# A nanobody against a bacterial methyltransferase

The starting design was a nanobody modelled against a methyltransferase, possibly a single domain of it, from a Gammaproteobacteria bacterium. All structures and binding effects described here were inferred by computation, not observed. Residues are numbered sequentially along each chain, without antibody numbering.

Target: MDSIFKSSMVALKPGGIFGVVEHRANPGTDLEAMKSSGYVTEAHAIEVALKNGFELVAKSEINANSKDTKDHPKGVWTLPPRLRLDDVDREKYESIGESDRMTLLFRKPL

Starting nanobody: QVQLVESGGGLVQAGGSLRLSCAASGRTDNNIVVGWFRQAPGKERDIVAAIFWDESSTYYADSVKGRFTISRDNAKNTVYLQMNSLKPEDTAVYYCNAFTLDRRTDLVPDSWGQGTQVTVSS

The two are predicted to dock like this:
């Protein structure tokens, strides 16, 4: 995540806009749990963006999924489209659908 | 992809109002953010307001909060910027642009139309 923000900062002109859609962890999820599960807290994503010089422009719940409990055996990859457990509990994971996602918009300052 | 055309600029006295239009065509995707930007002579282009296509969230730059309103007309596939209480410092070329967000991280395209001139006289 940090390298993506660094690369975007180099590529964007001043005032440029950068969007993030990412698998959203429950608040308070620690860094090691984020790494192993593939979920990232909204707070951590924002913190990394601000450290790299971006400003937060907007947030949206357009990609939210309240059915996602974020506690799956193979992390986020348990859910569609990956379905990493194959046929094990497939109906359960298909009924959940794709992960709960944050949607954030950032700006490169002038 | 979505194609955008700006219109509605003009000359207006300070304290007046204008409504800019950003007409969209060719799009079917709800994962779009439409932004209004402005560029005054000798300055960088900067965001003024933004709206998610589903209207779930809006953004306003501090310099325009309370004076400008961004909205969408679903029937006309058009995003509006209603500009009230206009000031000479609002004089700029105004642009709209759309940003498609994918599942992970997306870089917003850096291509622009001709824009629409807004001139606010004192």
């Amino acid at each position: 995540m940090d390298s993506i923000f660094k690369s975007s900062m180099v590529a964007l002109k001043p005032g440029g806009i950068f969007g993030v859609v990412e698998h959203r962890a429950n608040p308070g999820t620690d860094l090691e749990a984020m790494k192993s599960s593939g979920y990232v807290t909204e707070a951590h994503a924002i913190e990394v963006a601000l450290k790299n010089g971006f400003e937060l422009v907007a947030k949206s719940e357009i990609n939210a999924n309240s059915k996602d409990t974020k506690d799956h055996p193979k992390g986020v990859w348990t859910l569609p489209p990956r379905l990493r457990l194959d046929d094990v509990d497939r109906e359960k994971y298909e009924s959940i659908g794709e992960s709960d996602r944050m949607t954030l918009l950032f700006r490169k300052p002038l | 992809q979505v194609q955008l055309v700006e219109s509605g600029g003009g000359l207006v006295q300070a304290g007046g109002s204008l409504r800019l239009s950003c007409a969209a065509s060719g799009r079917t995707d709800n994962n779009i953010v439409v932004g209004w930007f402005r560029q005054a002579p000798g300055k960088e282009r900067d965001i003024v307001a933004a709206i998610f296509w589903d209207e779930s969230s809006t953004y306003y730059a501090d310099s325009v909060k309370g004076r400008f309103t961004i909205s969408r007309d679903n029937a006309k596939n058009t995003v509006y910027l209603q500009m009230n209480s206009l000031k000479p410092e609002d004089t700029a070329v105004y642009y709209c642009n759309a940003f498609t967000l994918d599942r992970r991280t997306d870089l917003v395209p850096d291509s622009w139309g001709q824009g629409t001139q807004v001139t606010v006289s004192s």

The binder's CDR3 lay along a target strand, with the backbones of R104 and D106 hydrogen-bonded to those of target V21 and G19. Binder F37, I47, F99 and V108 gathered around target I17, while CDR2 met the stretch from target V57 to I62. Salt bridges joined binder D46, R103 and D110 to target R107, E98 and K13, respectively.

Each variant was made from the best design so far, the incumbent, and compared with it. All swaps were in the binder.

## E55D + F99Q

E55 in CDR2 had no steady partner, while F99 in CDR3 rested on target I17. After these swaps, the binder was predicted to lose affinity relative to the starting design. No reliable pose emerged. A polar amide may be a poor substitute for a ring against isoleucine, though the swaps were not separated.

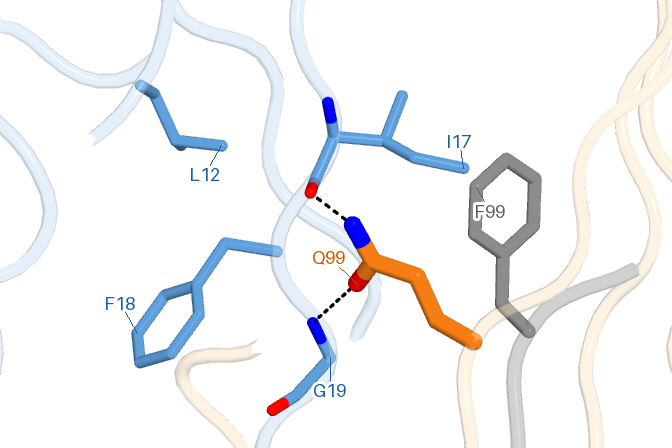
F99Q near target L12, I17, F18 and G19, with the old side chain gray, the new one orange and target residues blue. Dashes in these pictures mark polar contacts in a single prediction; the text goes by what most predictions agree on, which may be fewer bonds.

## I32Y + E55D

Neither I32 in CDR1 nor E55 held a lasting contact with the target. In a word, the prediction was worse. The variant could not be placed with confidence, and the original contacts offered no explanation.

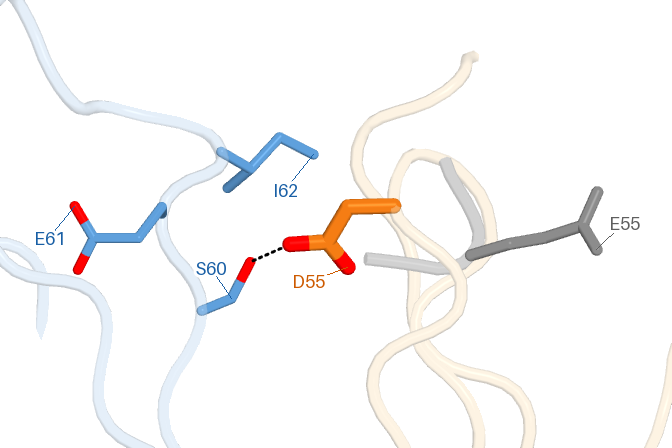
E55D beside target S60, E61 and I62.

## D54G + P109Y

D54 in CDR2 lay against target I62, and P109 in CDR3 had no regular contact. The modelled complex seemed more loosely bound. G54 only grazed target I62, and Y109 found no partner. Binder E55 gained a hydrogen bond to target S60, but S56 and S57 lost theirs to target S60 and K59. Glycine may have loosened the CDR2 turn.

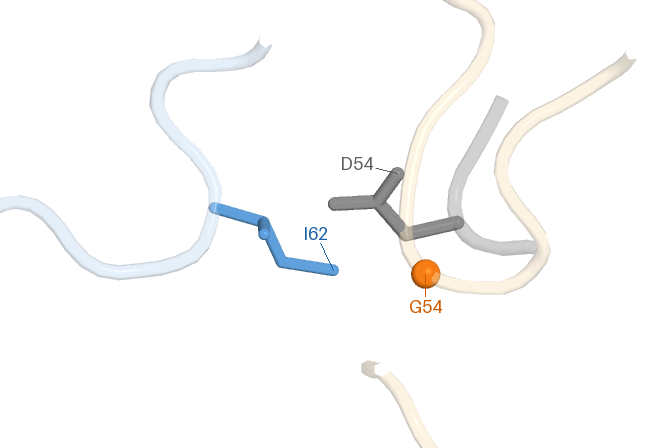
D54G beside target I62.

## T28I + E55D

T28 in CDR1, like E55, made no steady contact. The predicted interface was plausibly less stable. I28 remained unengaged, while D55 hydrogen-bonded to target S60 and leaned on target I62. Other contacts formed, including a salt bridge from binder R104 to target E22, but binder S56 and S57 again lost their hydrogen bonds, and F52 left target T103. The exchange apparently did not pay.

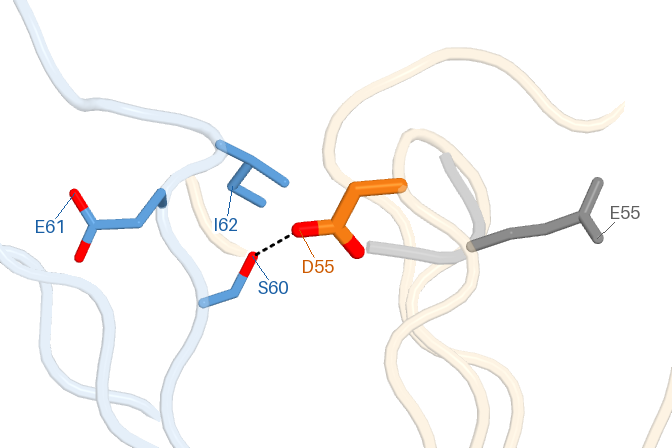
E55D with target S60, E61 and I62.

## R103L + R104H

In CDR3, R103 paired with target E98 but also lay against the like-charged target R101, and R104 bonded through its backbone to target V21. The variant was predicted to match the incumbent in affinity and was not kept. L103 nestled against target V21, E22, H23 and R101, while H104 preserved the backbone bond and added a hydrogen bond to target E22. New packing and relief from repulsion may have offset the lost salt bridge.

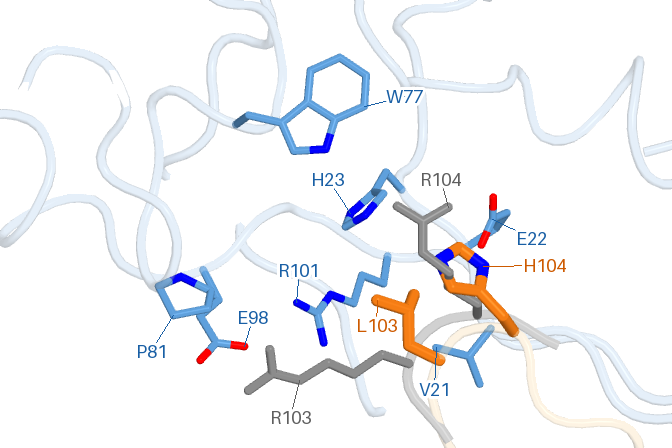
R103L and R104H among target V21, E22, H23, E98 and R101.

## N30I + V108M

N30 in CDR1 brushed target I62, and V108 in CDR3 sat on target I17. The computed verdict was better, and this variant became the incumbent.

M108 kept the packing on target I17 and added a backbone hydrogen bond to it, extending the pairing along the strand. Binder V33 also reached target L105, while I30 had no steady contact. A flexible, nonpolar methionine may let the backbone settle closer than branched valine does, but the gain belonged to the pair.

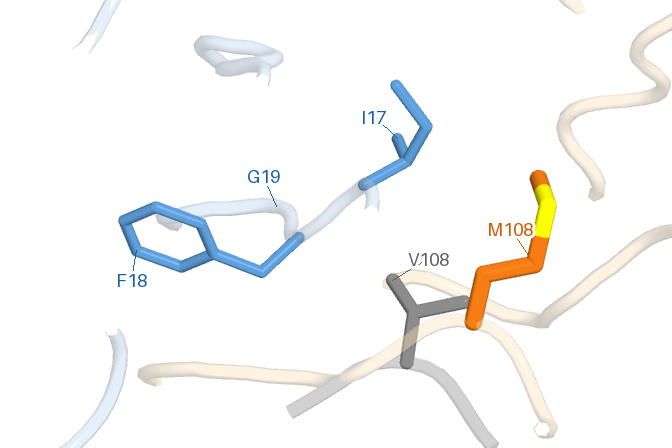
V108M alongside target I17, F18 and G19.

## F52L + F99Y

F52 in CDR2 covered target S60 and T103, and F99 now touched target I17, G19 and L105. The complex seemed far more loosely bound in the prediction, which yielded no dependable pose. Leucine removes a flat aromatic face, and tyrosine brings a hydroxyl into nonpolar surroundings. Either could have been costly.

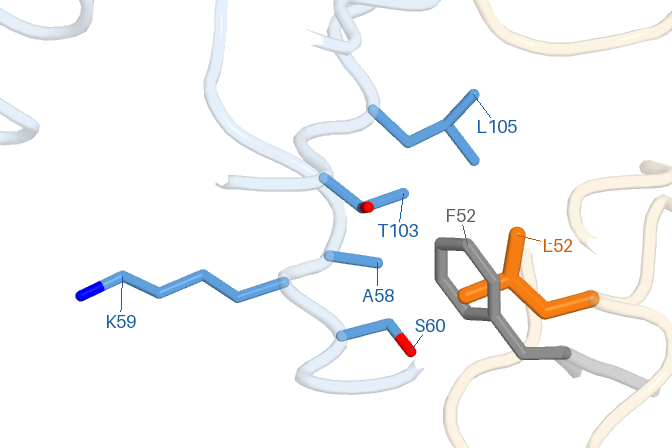
F52L near target A58, K59, S60, T103 and L105.

## D54Y + D110E

D54 rested on target I62, while D110 in CDR3 formed a salt bridge with target K13. The modelled interface was plausibly much less stable. Neither new side chain held a contact. Binder V33 left target L105, and E55 replaced S56 as the hydrogen-bond partner of target S60. Glutamate kept the charge yet lost the salt bridge, suggesting that reach matters too, although the bulky tyrosine may have contributed.

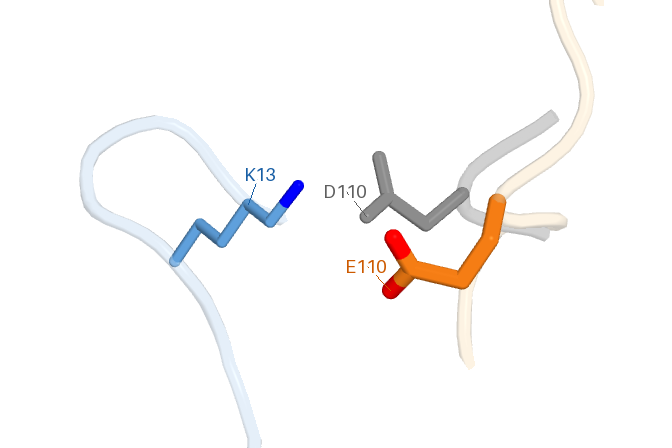
D110E beside target K13.

## R104H + M108V

R104 now touched target I4, paired with target E22 and bonded to the backbone of target V21. M108 held target I17 through both side chain and backbone. A loss of affinity was predicted. H104 merely skimmed target V21 and H23, V108 had no steady contact, and binder V33, F99 and L107 each lost some packing. Since H104 had been tolerated alongside L103, the result hinted at the value of M108 without isolating it.

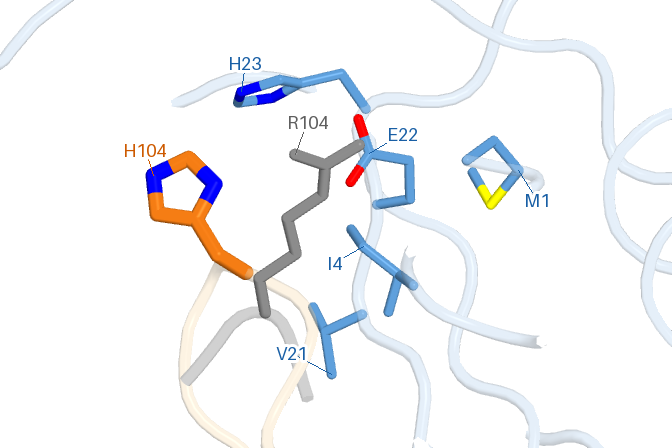
R104H near target I4, V21, E22 and H23.

## F99N + R104D

F99 lay over target I17, G19 and L105, and R104 engaged target I4, V21 and E22. Put briefly, the forecast was much worse, with no trustworthy pose. Asparagine is small and polar for that hydrophobic patch, and aspartate would place a negative charge near target E22.

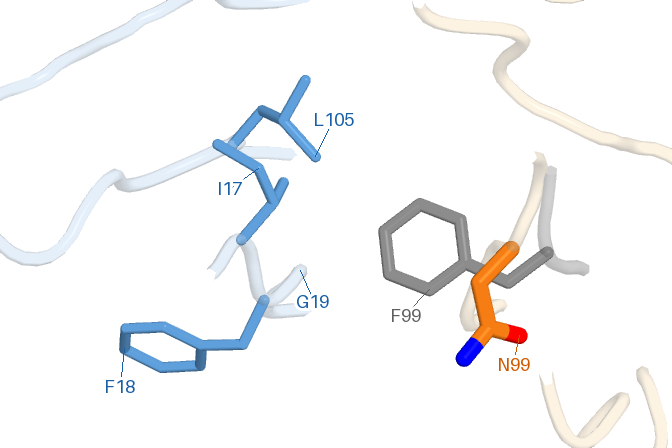
F99N laid onto the incumbent's pose, near target I17, F18, G19 and L105.

## E55D + S57V

In CDR2, E55 had no regular partner, and S57 hydrogen-bonded to the backbone of target K59. The predicted complex seemed more tightly bound, and both swaps joined I30 and M108 in the new incumbent.

D55 hydrogen-bonded to target S60 and the backbone of target E61, while V57 made only glancing contact with target K59. Binder E44 reached target P14, and R103 gained a backbone hydrogen bond to target N63. Against this, S56 lost its bond to target S60, and V33 and T105 gave up some packing.

The short carboxylate seemed suited to these polar groups. Yet E55D had appeared in losing variants, even with a bond to target S60, so any benefit probably depended on the accompanying swaps.

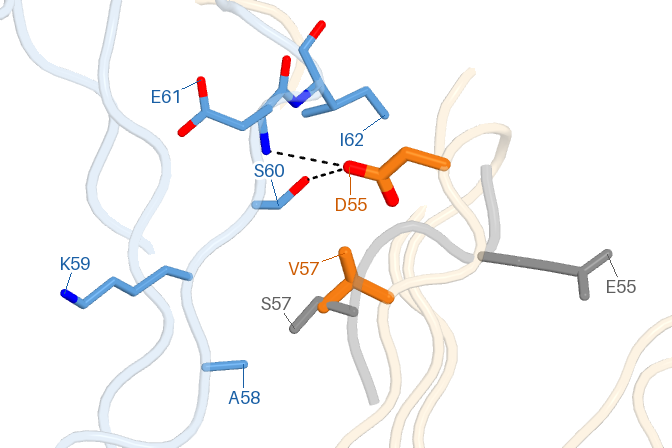
E55D and S57V along target A58, K59, S60, E61 and I62.

## S56G + D102F

S56 in CDR2 no longer had a steady contact, and D102 in CDR3 lightly touched target N63. The computed interface was plausibly less stable. G56 stayed unengaged, and F102 only brushed target V21. Binder R104 regained its bonds to target V21 and E22, but D55 lost its bond to target E61 and R103 its bond to target N63. The ring may have shifted the loop without finding a pocket.

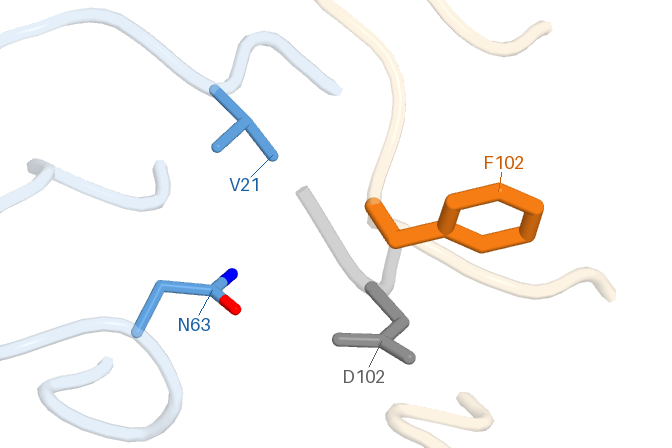
D102F near target V21 and N63.

## F99Q + D102F

F99 covered target I17, G19 and L105, while D102 sat at the fringe of target N63. The binder was predicted to suffer a large loss in affinity, and no convincing pose was found. D102F had been less damaging alongside S56G, which cast suspicion on the loss of the ring at 99.

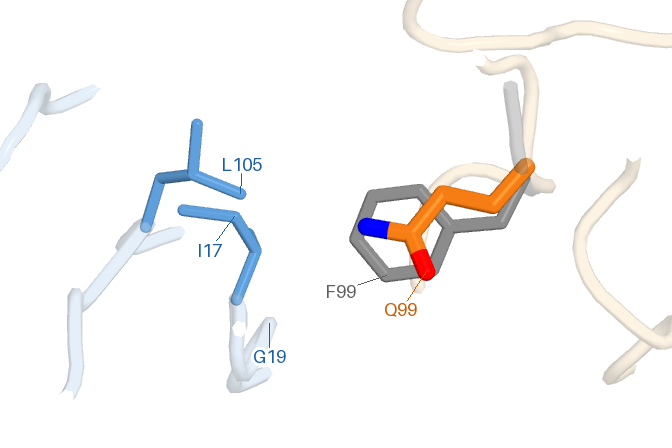
F99Q laid onto the incumbent's pose, near target I17, G19 and L105.

## F99Q + P109Y

F99 occupied its hydrophobic patch, and P109 had no lasting target contact. The prediction came out far worse, again without a reliable placement. Besides the lost packing at 99, removing proline may have freed a backbone that held the neighbouring M108 and D110 in position.

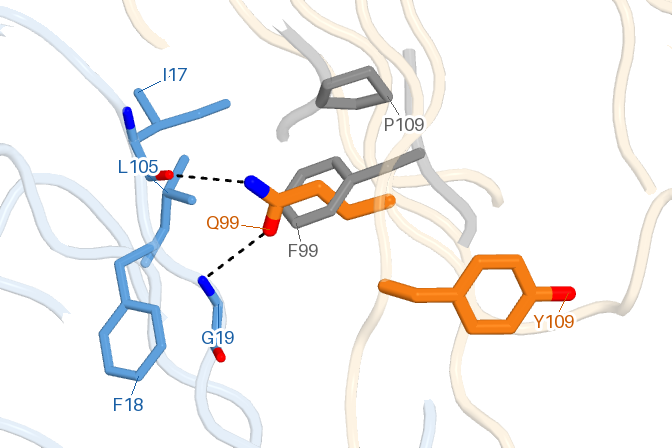
F99Q and P109Y with target I17, F18, G19 and L105.

## D102F + P109Y

D102 scarcely reached target N63, and P109 had no steady partner. The modelled complex seemed much more loosely bound, and its pose was uncertain. F99 was intact here, so CDR3 was apparently sensitive even at positions with little direct contact, perhaps because they shape the loop.

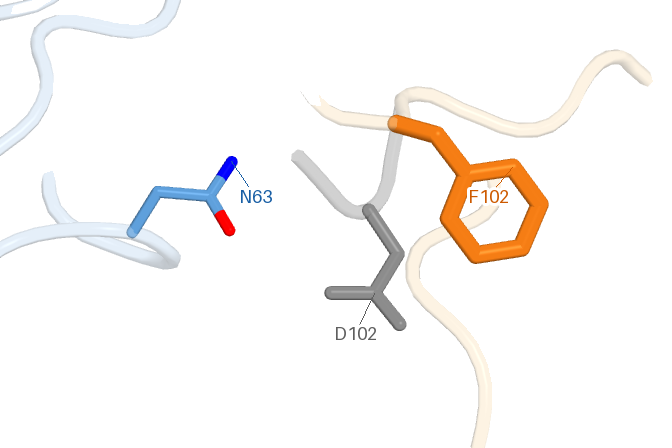
D102F beside target N63.

## I30N + D102F

I30 in CDR1 had no regular contact, and D102 grazed target N63. The predicted interface was plausibly far less stable. Neither replacement engaged the target. Binder N31 bonded to target N63 and R104 to target V21 and E22, but L101 lost its hold on target V21 and N63, and D55 on target E61. The drop exceeded that for S56G + D102F, so I30 may have helped indirectly, in a way the contacts did not reveal.

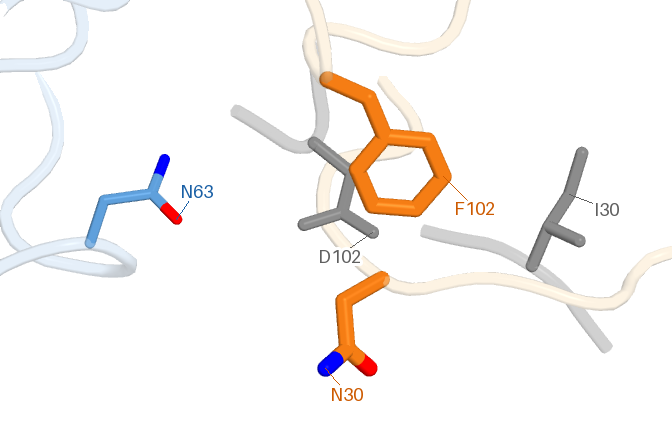
D102F and I30N, with target N63.

## D54G + F99Q

D54 by now had no steady contact, while F99 lay on target I17, G19 and L105. Predicted affinity fell far below the incumbent's. G54 skimmed target I62, and Q99 kept target I17 but not G19 or L105. Binder L101 lost its contacts with target N63 and T103, and D55 its bond to target E61. Glutamine apparently covered only part of the surface that the ring had spanned.

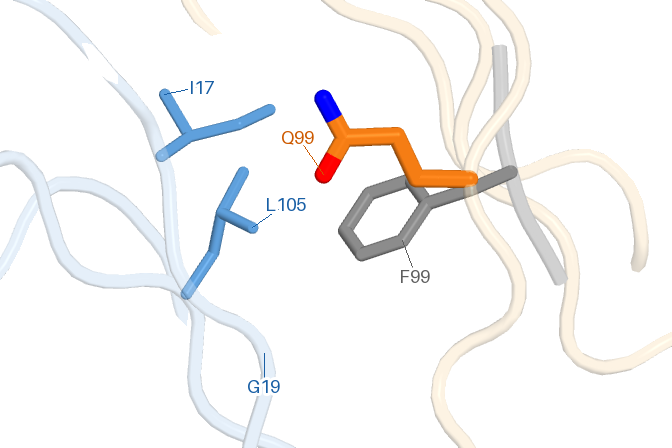
F99Q against target I17, G19 and L105.

## D54G + D102F

D54 had no fixed partner, and D102 lay just within reach of target N63. The one-word prediction was worse. G54 hardly met target I62, and F102 held no contact. Gains by binder N31 and R104 came with the loss of E44 from target P14, L101 from target V21 and the bond between D55 and target E61. Both aspartates may help to position their neighbours.

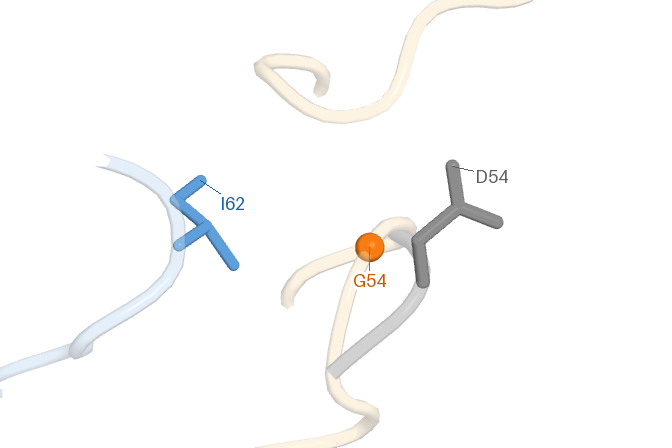
D54G near target I62.

## The resulting design

The best design carried N30I + E55D + S57V + V108M. It was predicted to bind far better than the starting nanobody, with moderate confidence in the modelled interface.

Final nanobody: QVQLVESGGGLVQAGGSLRLSCAASGRTDINIVVGWFRQAPGKERDIVAAIFWDDSVTYYADSVKGRFTISRDNAKNTVYLQMNSLKPEDTAVYYCNAFTLDRRTDLMPDSWGQGTQVTVSS

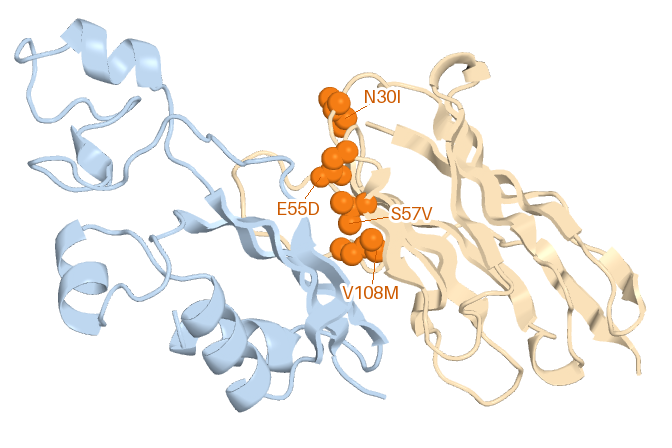
The whole final complex, with the target pale blue, the binder pale orange and the side chains that differ from the start as orange spheres.

## What this target wants

The predictions favor a CDR3 that pairs with the target strand from I17 to V21, through the backbones of binder D106 and M108, with nonpolar side chains around it. Binder F37, I47, F99 and M108 enclosed target I17, L101 covered target G19, V21 and T103, and L107 lay on target L12 and F18. Phenylalanine appeared to suit position 99, since every variant carrying glutamine, asparagine or tyrosine there fared worse, though always with a second swap.

In CDR2, the models favor an aromatic F52 over target A58, S60 and L105, and a short acid at 55, together with V57, to meet target S60 and E61. At the rim they favor binder D46 and D110 opposite target R107 and K13. Binder positions 103 and 104 tolerated leucine and histidine together.

The predictions argue against polar groups at binder position 99, an acid at 104 near target E22, glycine or tyrosine at 54, and aromatic rings at 102 or 109. Because the swaps came in pairs, these are tendencies, but they suggest that a residue with few target contacts is not necessarily free to change.